Designing a minibinder for a Rieske domain-containing protein from Nitrososphaerota

Target sequence: MLYPVCKIDDIKDNSMMLFKINHNGKILDIIIGKINQKLFACNNHCPHMGASLSKSELIPQDNRIICYLHDFEYDLFSGKLMKIPEQWQSQNQEWKKSGNLILYKVIESDDGRLSVDIH

Starting binder sequence: MIKEIYEKFKKLAEEAKKLEGKERKEVLEKMVFAINQLLEIIHDLGFSKEIKKDLLNVFFMAEDVDANLLSAEAIEKVNERAAKVYKKIMQ

The predicted pose of the binder on its target:
């Protein structure tokens, strides 16, 4: 199901915006952004423990987002967990149980209007 | 807000040292959650990256205790480290 959100020019490069979408009676928090002029869309909830990714920073050179709460880094185009803090790696393997970002397709019309596809 | 959540963490840490089995696991999970609440608050209030790093290390220690059911001695180490960070926060 396609949900209109904004125009592509409303989003600055290397930035993101939070949208609340009513999908089948449920409110989904979705971030939509640009990184190096490429569009991405994902669920706002960090797969690790549900932190709001809209509060987090983008890492444009690596196409990643770093969750502000625990510093888990996810690739914005595959959704995969790519990095955790070094001190965590040596103490605990539970980070491997973190899920991936939930990604959505962004569809751009000829006139620069964006919609997000949510099934 | 910070003081109240820190005192909640301390109470949970002391309870966990005295419990076993399922009850201990449930309290440990709440203890980790309290540290998560502190992490959220210090981020929202704009505390330094150094304080955030110190508190994140406390979170790592507490999560390790919870995940691996470490001893009361390990809980006390979490407690001691948290007290040092709390002192910096409340300065």
């Amino acid at each position: 199901m396609l949900y209109p959100v904004c125009k592509i020019d409303d989003i600055k490069d290397n930035s993101m915006m939070l949208f609340k979408i009513n999908h089948n009676g449920k409110i989904l928090d979705i971030i939509i952004g640009k990184i190096n002029q490429k569009l991405f869309a994902c669920n706002n909830h960090c797969p690790h423990m549900g932190a709001s990714l809209s509060k987090s920073e983008l890492i444009p050179q690596d196409n990643r987002i770093i969750c502000y709460l625990h510093d888990f880094e996810y690739d914005l185009f595959s959704g995969k967990l790519m990095k955790i803090p070094e001190q965590w790696q040596s103490q605990n393997q539970e980070w491997k149980k973190s899920g991936n970002l939930i990604l959505y397709k962004v569809i751009e019309s000829d006139d620069g209007r964006l919609s997000v596809d949510i099934h | 807000m910070i003081k109240e959540i820190y005192e909640k963490f301390k109470k949970l840490a002391e309870e966990a040292k005295k419990l076993e089995g399922k009850e201990r696991k449930e309290v440990l999970e709440k203890m980790v959650f309290a540290i998560n609440q502190l992490l959220e608050i210090i981020h929202d209030l704009g505390f330094s990256k150094e304080i955030k790093k110190d508190l994140l290390n406390v979170f790592f220690m507490a999560e390790d205790v919870d995940a691996n059911l470490l001893s009361a001695e390990a809980i006390e180490k979490v407690n001691e480290r948290a007290a040092k960070v709390y002192k910096k926060i409340m300065q």

The site on this Rieske domain-containing protein centres on Y68, L69, H70 and D71, together with K55 and the stretch around W88. The 91-residue binder meets it with helices 2 and 3. On helix 2, N36 hydrogen-bonds to target H70, while E40 and D44 form salt bridges with target K55. On helix 3, K52 pairs with target D71, and F59 and F60 rest against target W88.

All structures and binding outcomes here come from computation, not measurement. At each step, a script makes substitutions in the best design so far.

Step 1. H43F replaces a helix 2 histidine that lies against target Y68. With this substitution, the binder is predicted to hold the target far more loosely, and the starting design stays. No reliable bound arrangement emerges. Phenylalanine keeps a ring but cannot hydrogen-bond through it; the original packing contact does not explain why that should matter in this sequence.

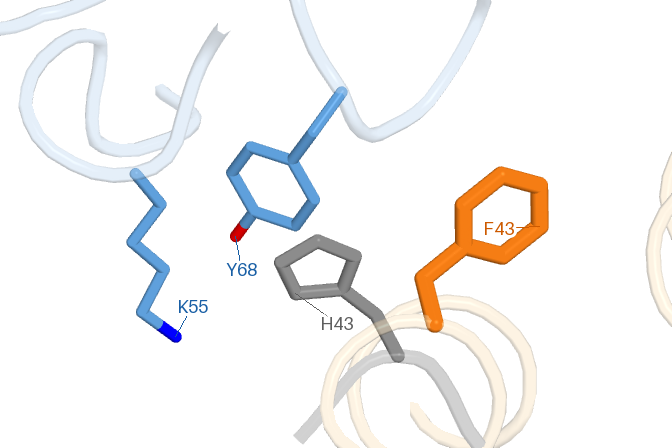
H43F laid onto the earlier design's pose near target K55 and Y68, with the old side chain gray, the new one orange and target residues blue. The close-ups each come from a single predicted structure, whose polar contacts are dashed; the discussion ignores those that don't recur across predictions.

Step 2. K8E changes a helix 1 residue with no lasting target contact, and D64F changes a helix 3 residue that grazes target Q91. Predicted binding strength is higher than for the starting design, so both are carried forward. E8 remains out of contact, and F64 still only grazes Q91. A ring may suit the neighbourhood of target W95 better than a carboxylate, but neither substitution can be credited alone.

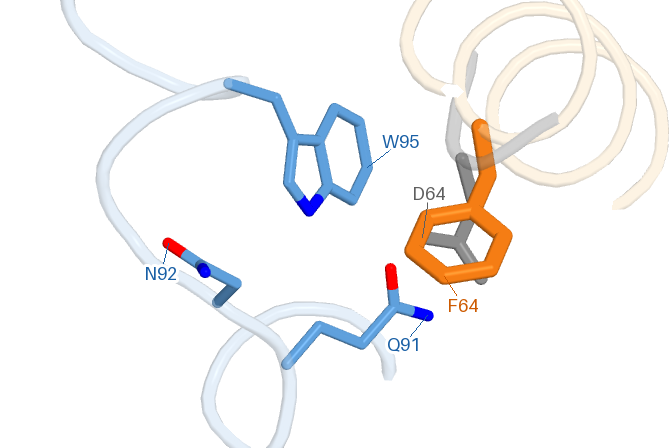
D64F with target Q91, N92 and W95.

Step 3. N36S shortens the residue that hydrogen-bonds to target H70, and F59Y adds a hydroxyl to a ring that now sits against target H48, M49, H70 and W88. Owing to this pair, the modelled complex weakens greatly, and both are dropped. S36 still bonds to H70, but Y59 loses M49, and binder E40 comes away from target L69. The fit may have shifted through either change.

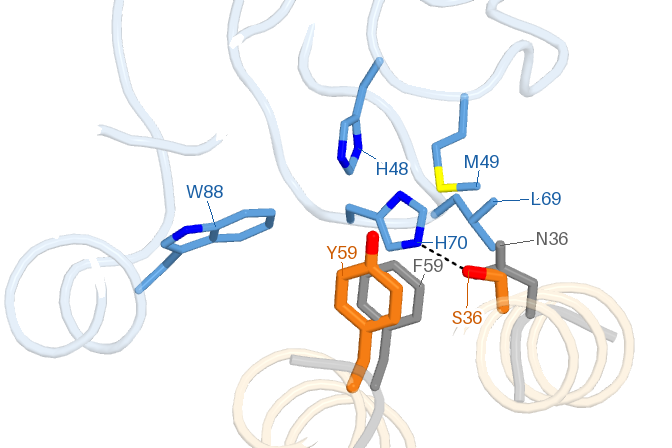
F59Y and N36S with target H48, M49, L69, H70 and W88.

Step 4. Consider L39V, at a helix 2 leucine that only brushes target L69 and H70. Relative to the best design so far, predicted affinity is sharply lowered. The variant cannot be placed on the target with confidence. Leucine's shape may support the surrounding interface more than its light contact suggests.

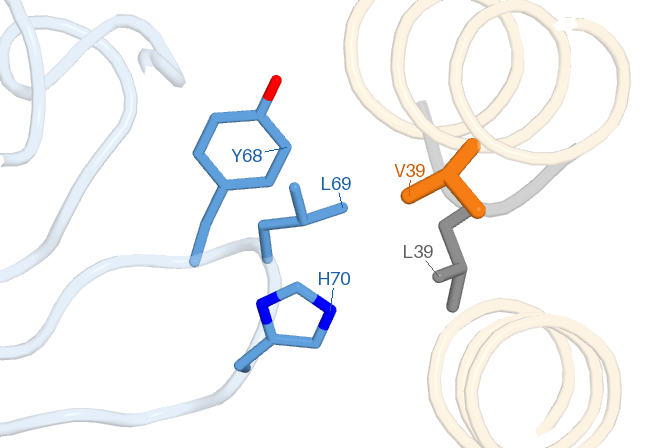
L39V with target Y68, L69 and H70.

Step 5. D44E lengthens an acid paired with target K55, while K52D replaces the lysine that pairs with target D71 and hydrogen-bonds to the backbone of target Y68. This binder is expected to bind far more loosely, and it is set aside. Its position on the target is uncertain. Repulsion between the new aspartate and D71 is a plausible cause, though D44E may contribute.

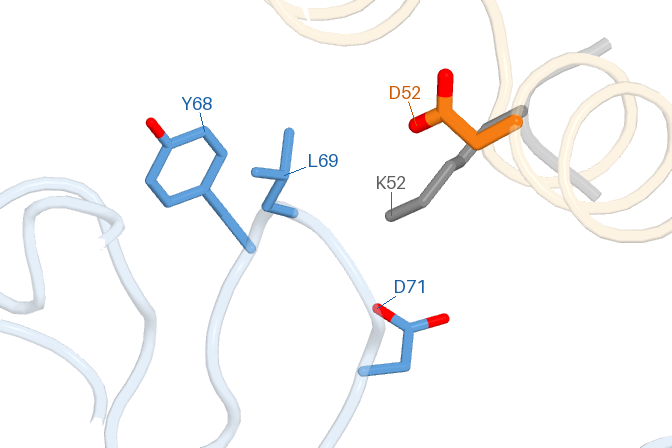
K52D laid onto the earlier design's pose, with target Y68, L69 and D71.

Step 6. D44T puts a neutral residue in place of the aspartate that pairs with target K55. Computed binding strength seems about level with the best design so far, which keeps D44. T44 makes no persistent target contact. The salt bridge appears dispensable, perhaps because binder E40 also pairs with K55.

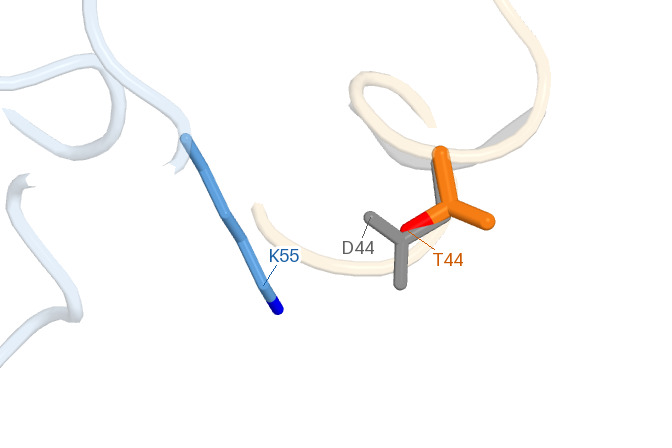
D44T with target K55.

Step 7. F59Y alters the ring against target H48, M49, H70 and W88, and F60M replaces the ring against target P85, W88 and W95. With these substitutions the predicted complex weakens, and neither is kept. Y59 retains only H70 and W88, while M60 lies against target Q87 and W88. The paired phenylalanines probably fit this ring-rich surface better, although their separate roles are unresolved here.

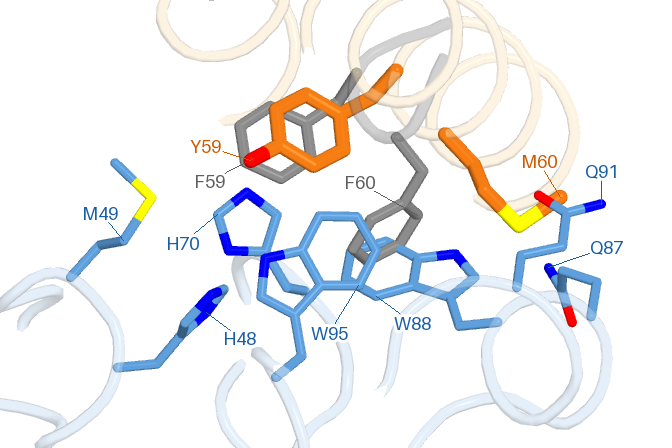
F60M and F59Y with target H48, M49, H70, Q87, W88, Q91 and W95.

Step 8. Consider L56M, where the helix 3 leucine rests on target H70 and D71. Modelled affinity is lowered, so leucine stays. M56 touches the same residues, which leaves the loss unexplained by contacts. A more flexible side chain may cost more to hold in place.

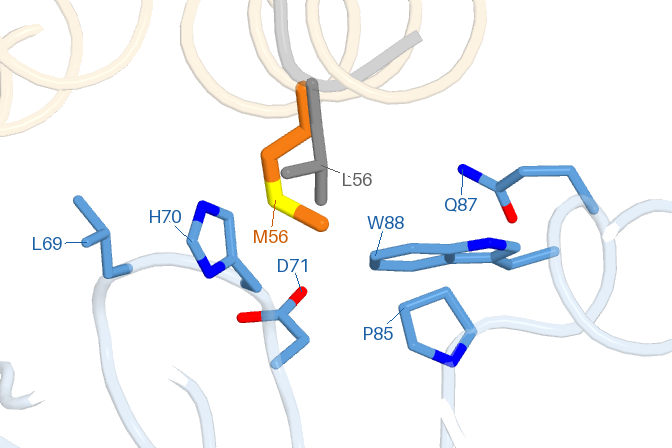
L56M with target L69, H70, D71, P85, Q87 and W88.

Step 9. N36F exchanges the amide that hydrogen-bonds to target H70 for an aromatic ring. The binder is predicted to grip the target much more loosely, and N36 remains. No trustworthy model of the complex results. The phenylalanine side chain cannot supply the hydrogen bond and may also be too bulky.

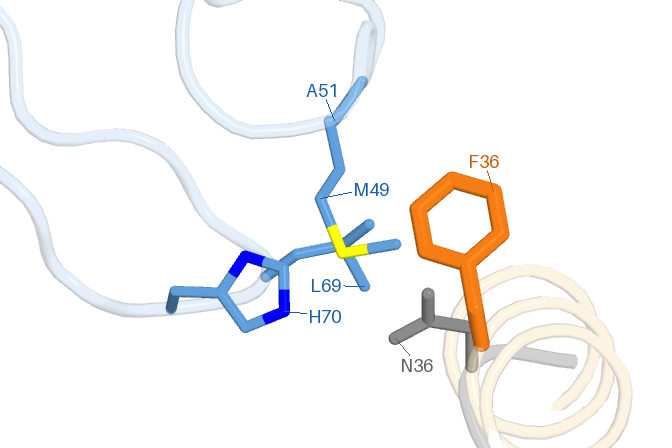
N36F with target M49, A51, L69 and H70.

Step 10. D44Q neutralizes an acid paired with target K55, and K53R changes a helix 3 lysine that skims target Q87. Predicted binding strength is roughly equal to that of the best design so far, which is retained. Q44 touches K55 only lightly, and R53 skims Q87 as before. As in step 6, the charge at position 44 seems optional.

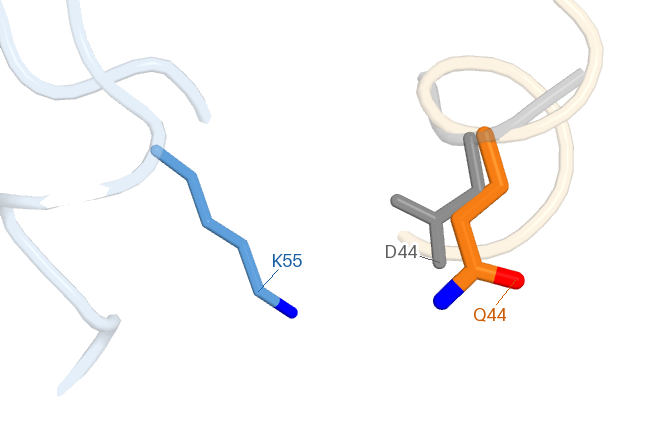
D44Q with target K55.

Step 11. E63L replaces a helix 3 glutamate now lying against target W95, and F64M replaces the ring that grazes target Q91. Owing to these changes, the computed complex weakens severely, and both are discarded. There is no dependable pose from which to read contacts or assign the loss. Making a residue beside tryptophan more hydrophobic evidently does not guarantee a gain.

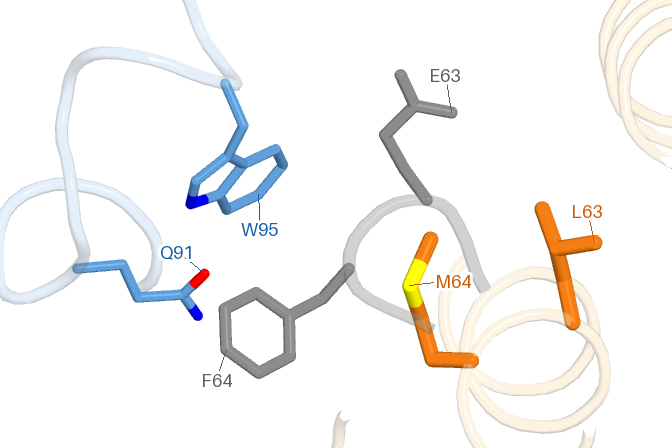
E63L and F64M laid onto the earlier design's pose, with target Q91 and W95.

Step 12. Consider K52N with F64M: the lysine bonds to target D71 and the Y68 backbone, and the phenylalanine grazes target Q91. Expected affinity is lowered, and the pair is dropped. M64 settles against Q91, but N52 has no stable partner, and binder E40 loses its hold on target K55 and Y68. Disruption of this polar network is a likely reason, though K52N is not tested alone.

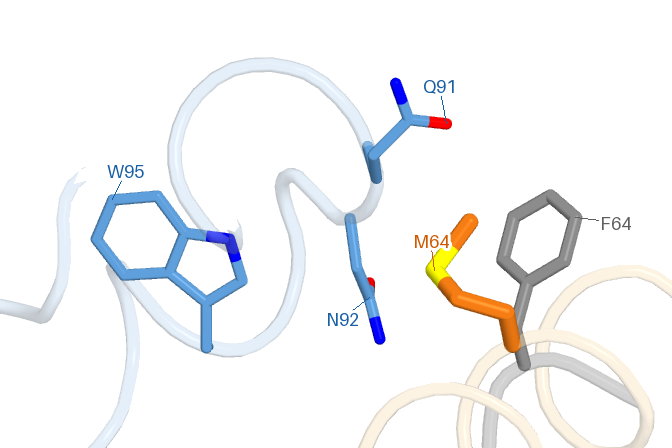
F64M with target Q91, N92 and W95.

Step 13. F59L puts an aliphatic side chain where the ring meets target H48, M49, H70 and W88. This binder is modelled as binding more loosely, so F59 stays. L59 only brushes H70 and W88 and loses H48 and M49. Hydrophobicity alone seems insufficient, as leucine lacks the ring's reach and flat face.

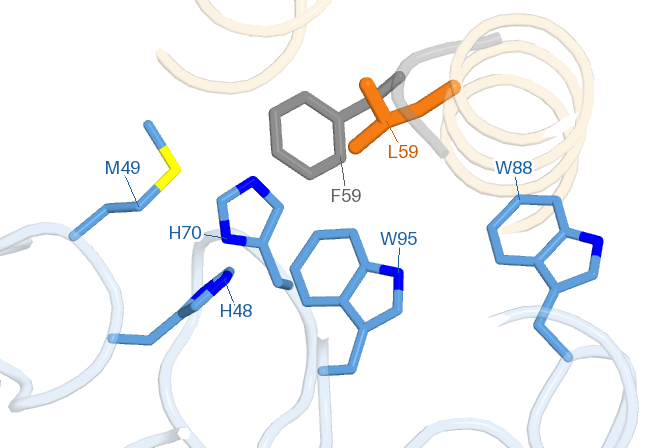
F59L with target H48, M49, H70, W88 and W95.

Step 14. N36Q lengthens the hydrogen-bond partner of target H70 by one methylene. Computed binding strength is far lower than for the best design so far, which stands. Q36 leans on target L69 instead of bonding to H70, and binder F59 loses target M49. Since the amide is unchanged, side-chain length probably matters here.

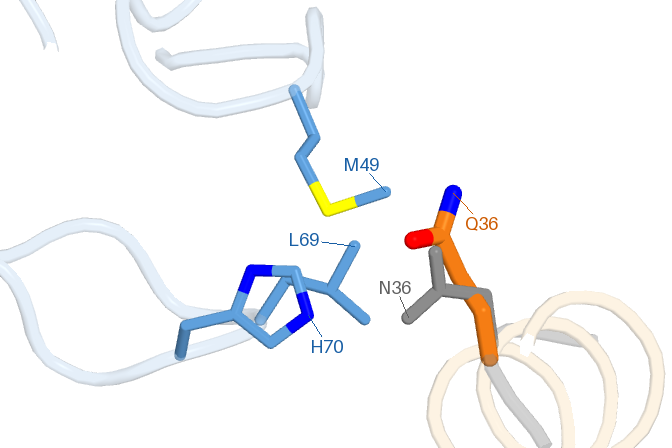
N36Q with target M49, L69 and H70.

Step 15. A62L enlarges a helix 3 alanine that has no consistent contact with the target. Owing to this substitution, the predicted complex strengthens, and L62 is carried forward with E8 and F64. The leucine makes no consistent target contact either, so direct contacts do not explain the gain. It may improve packing within the binder and steady the helix.

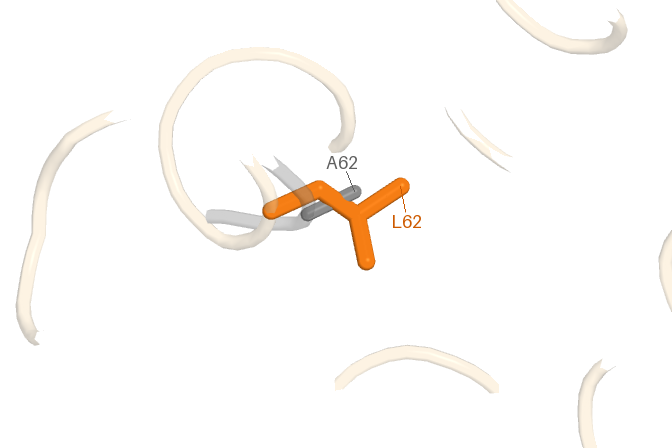
A62L, with no target residue close enough to be drawn.

Step 16. Consider L39Y, at the leucine that lightly touches target L69 and H70. Predicted affinity is greatly lowered, and leucine is kept. The variant finds no convincing bound arrangement. With both the smaller valine and the larger tyrosine faring badly, this position appears to need a particular size and shape.

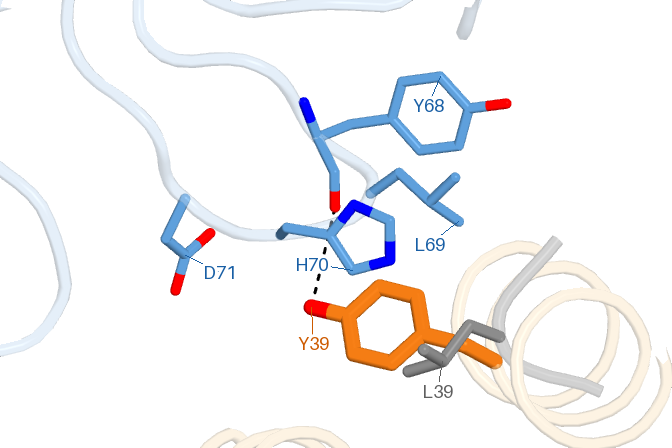
L39Y with target Y68, L69, H70 and D71.

Step 17. H43F is now made in the design carrying E8, L62 and F64, where the histidine lies against target Y68 and hydrogen-bonds to the backbone of target K55. The binder is predicted to bind more tightly, and F43 is carried forward. The ring packs against K55 and Y68, and binder F64 gains contact with target W95. The added packing may outweigh the lost hydrogen bond. Because the same substitution fares far worse in step 1, its benefit seems to depend on one or more of the changes adopted since.

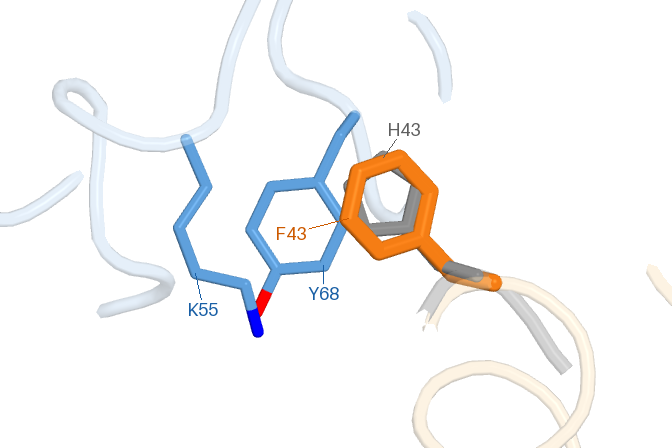
H43F with target K55 and Y68.

Step 18. N36S, this time alone, shortens the residue bonded to target H70. Modelled binding strength is far lower than for the best design so far, and N36 stays. S36 keeps the hydrogen bond, but binder E40 loses target L69, as in step 3. Making the bond is apparently not enough; asparagine may also set the spacing that neighbouring contacts need.

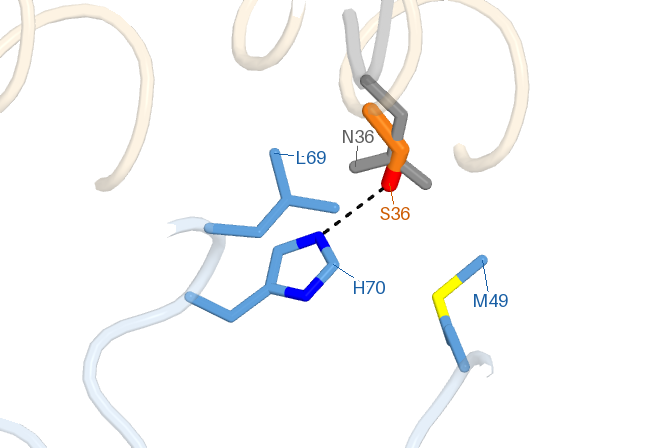
N36S with target M49, L69 and H70.

The best design overall comes from step 17 and carries K8E, H43F, A62L and D64F. It is predicted to bind far better than the starting design, and its interface is modelled with confidence.

Final sequence: MIKEIYEEFKKLAEEAKKLEGKERKEVLEKMVFAINQLLEIIFDLGFSKEIKKDLLNVFFMLEFVDANLLSAEAIEKVNERAAKVYKKIMQ

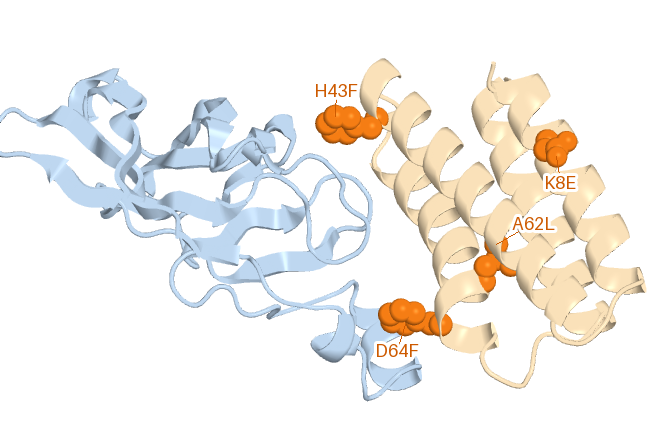
The whole final complex, with the target pale blue, the binder pale orange and side chains that differ from the start as orange spheres.

Around target Y68 to D71, the predictions favor precisely placed polar groups. Binder position 36 prefers asparagine for its bond to target H70; serine, glutamine and phenylalanine all cost heavily. Lysine at 52 reaches target D71 and the Y68 backbone, and both variants replacing it fare worse, though each has a second substitution. Binder E40 engages target K55, Y68 and L69 but is never varied, while position 44 tolerates neutral polar residues.

Elsewhere, the predictions favor aromatic packing. In the final model, binder F59 covers target H48, M49 and H70; binder F60 meets target F72, P85 and W88; and binder F64 lies against target I84, W88, N92 and W95. Binder N57 and M61 also contact W88. Phenylalanine at 43 helps in the design that already carries E8, L62 and F64, but not in the starting one. Leucine is favored at 39, 56 and 62, even where it has little or no target contact. The changes to avoid are resizing residues 36 and 39, removing the positive charge at 52, and trading the helix 3 phenylalanines for non-aromatic side chains.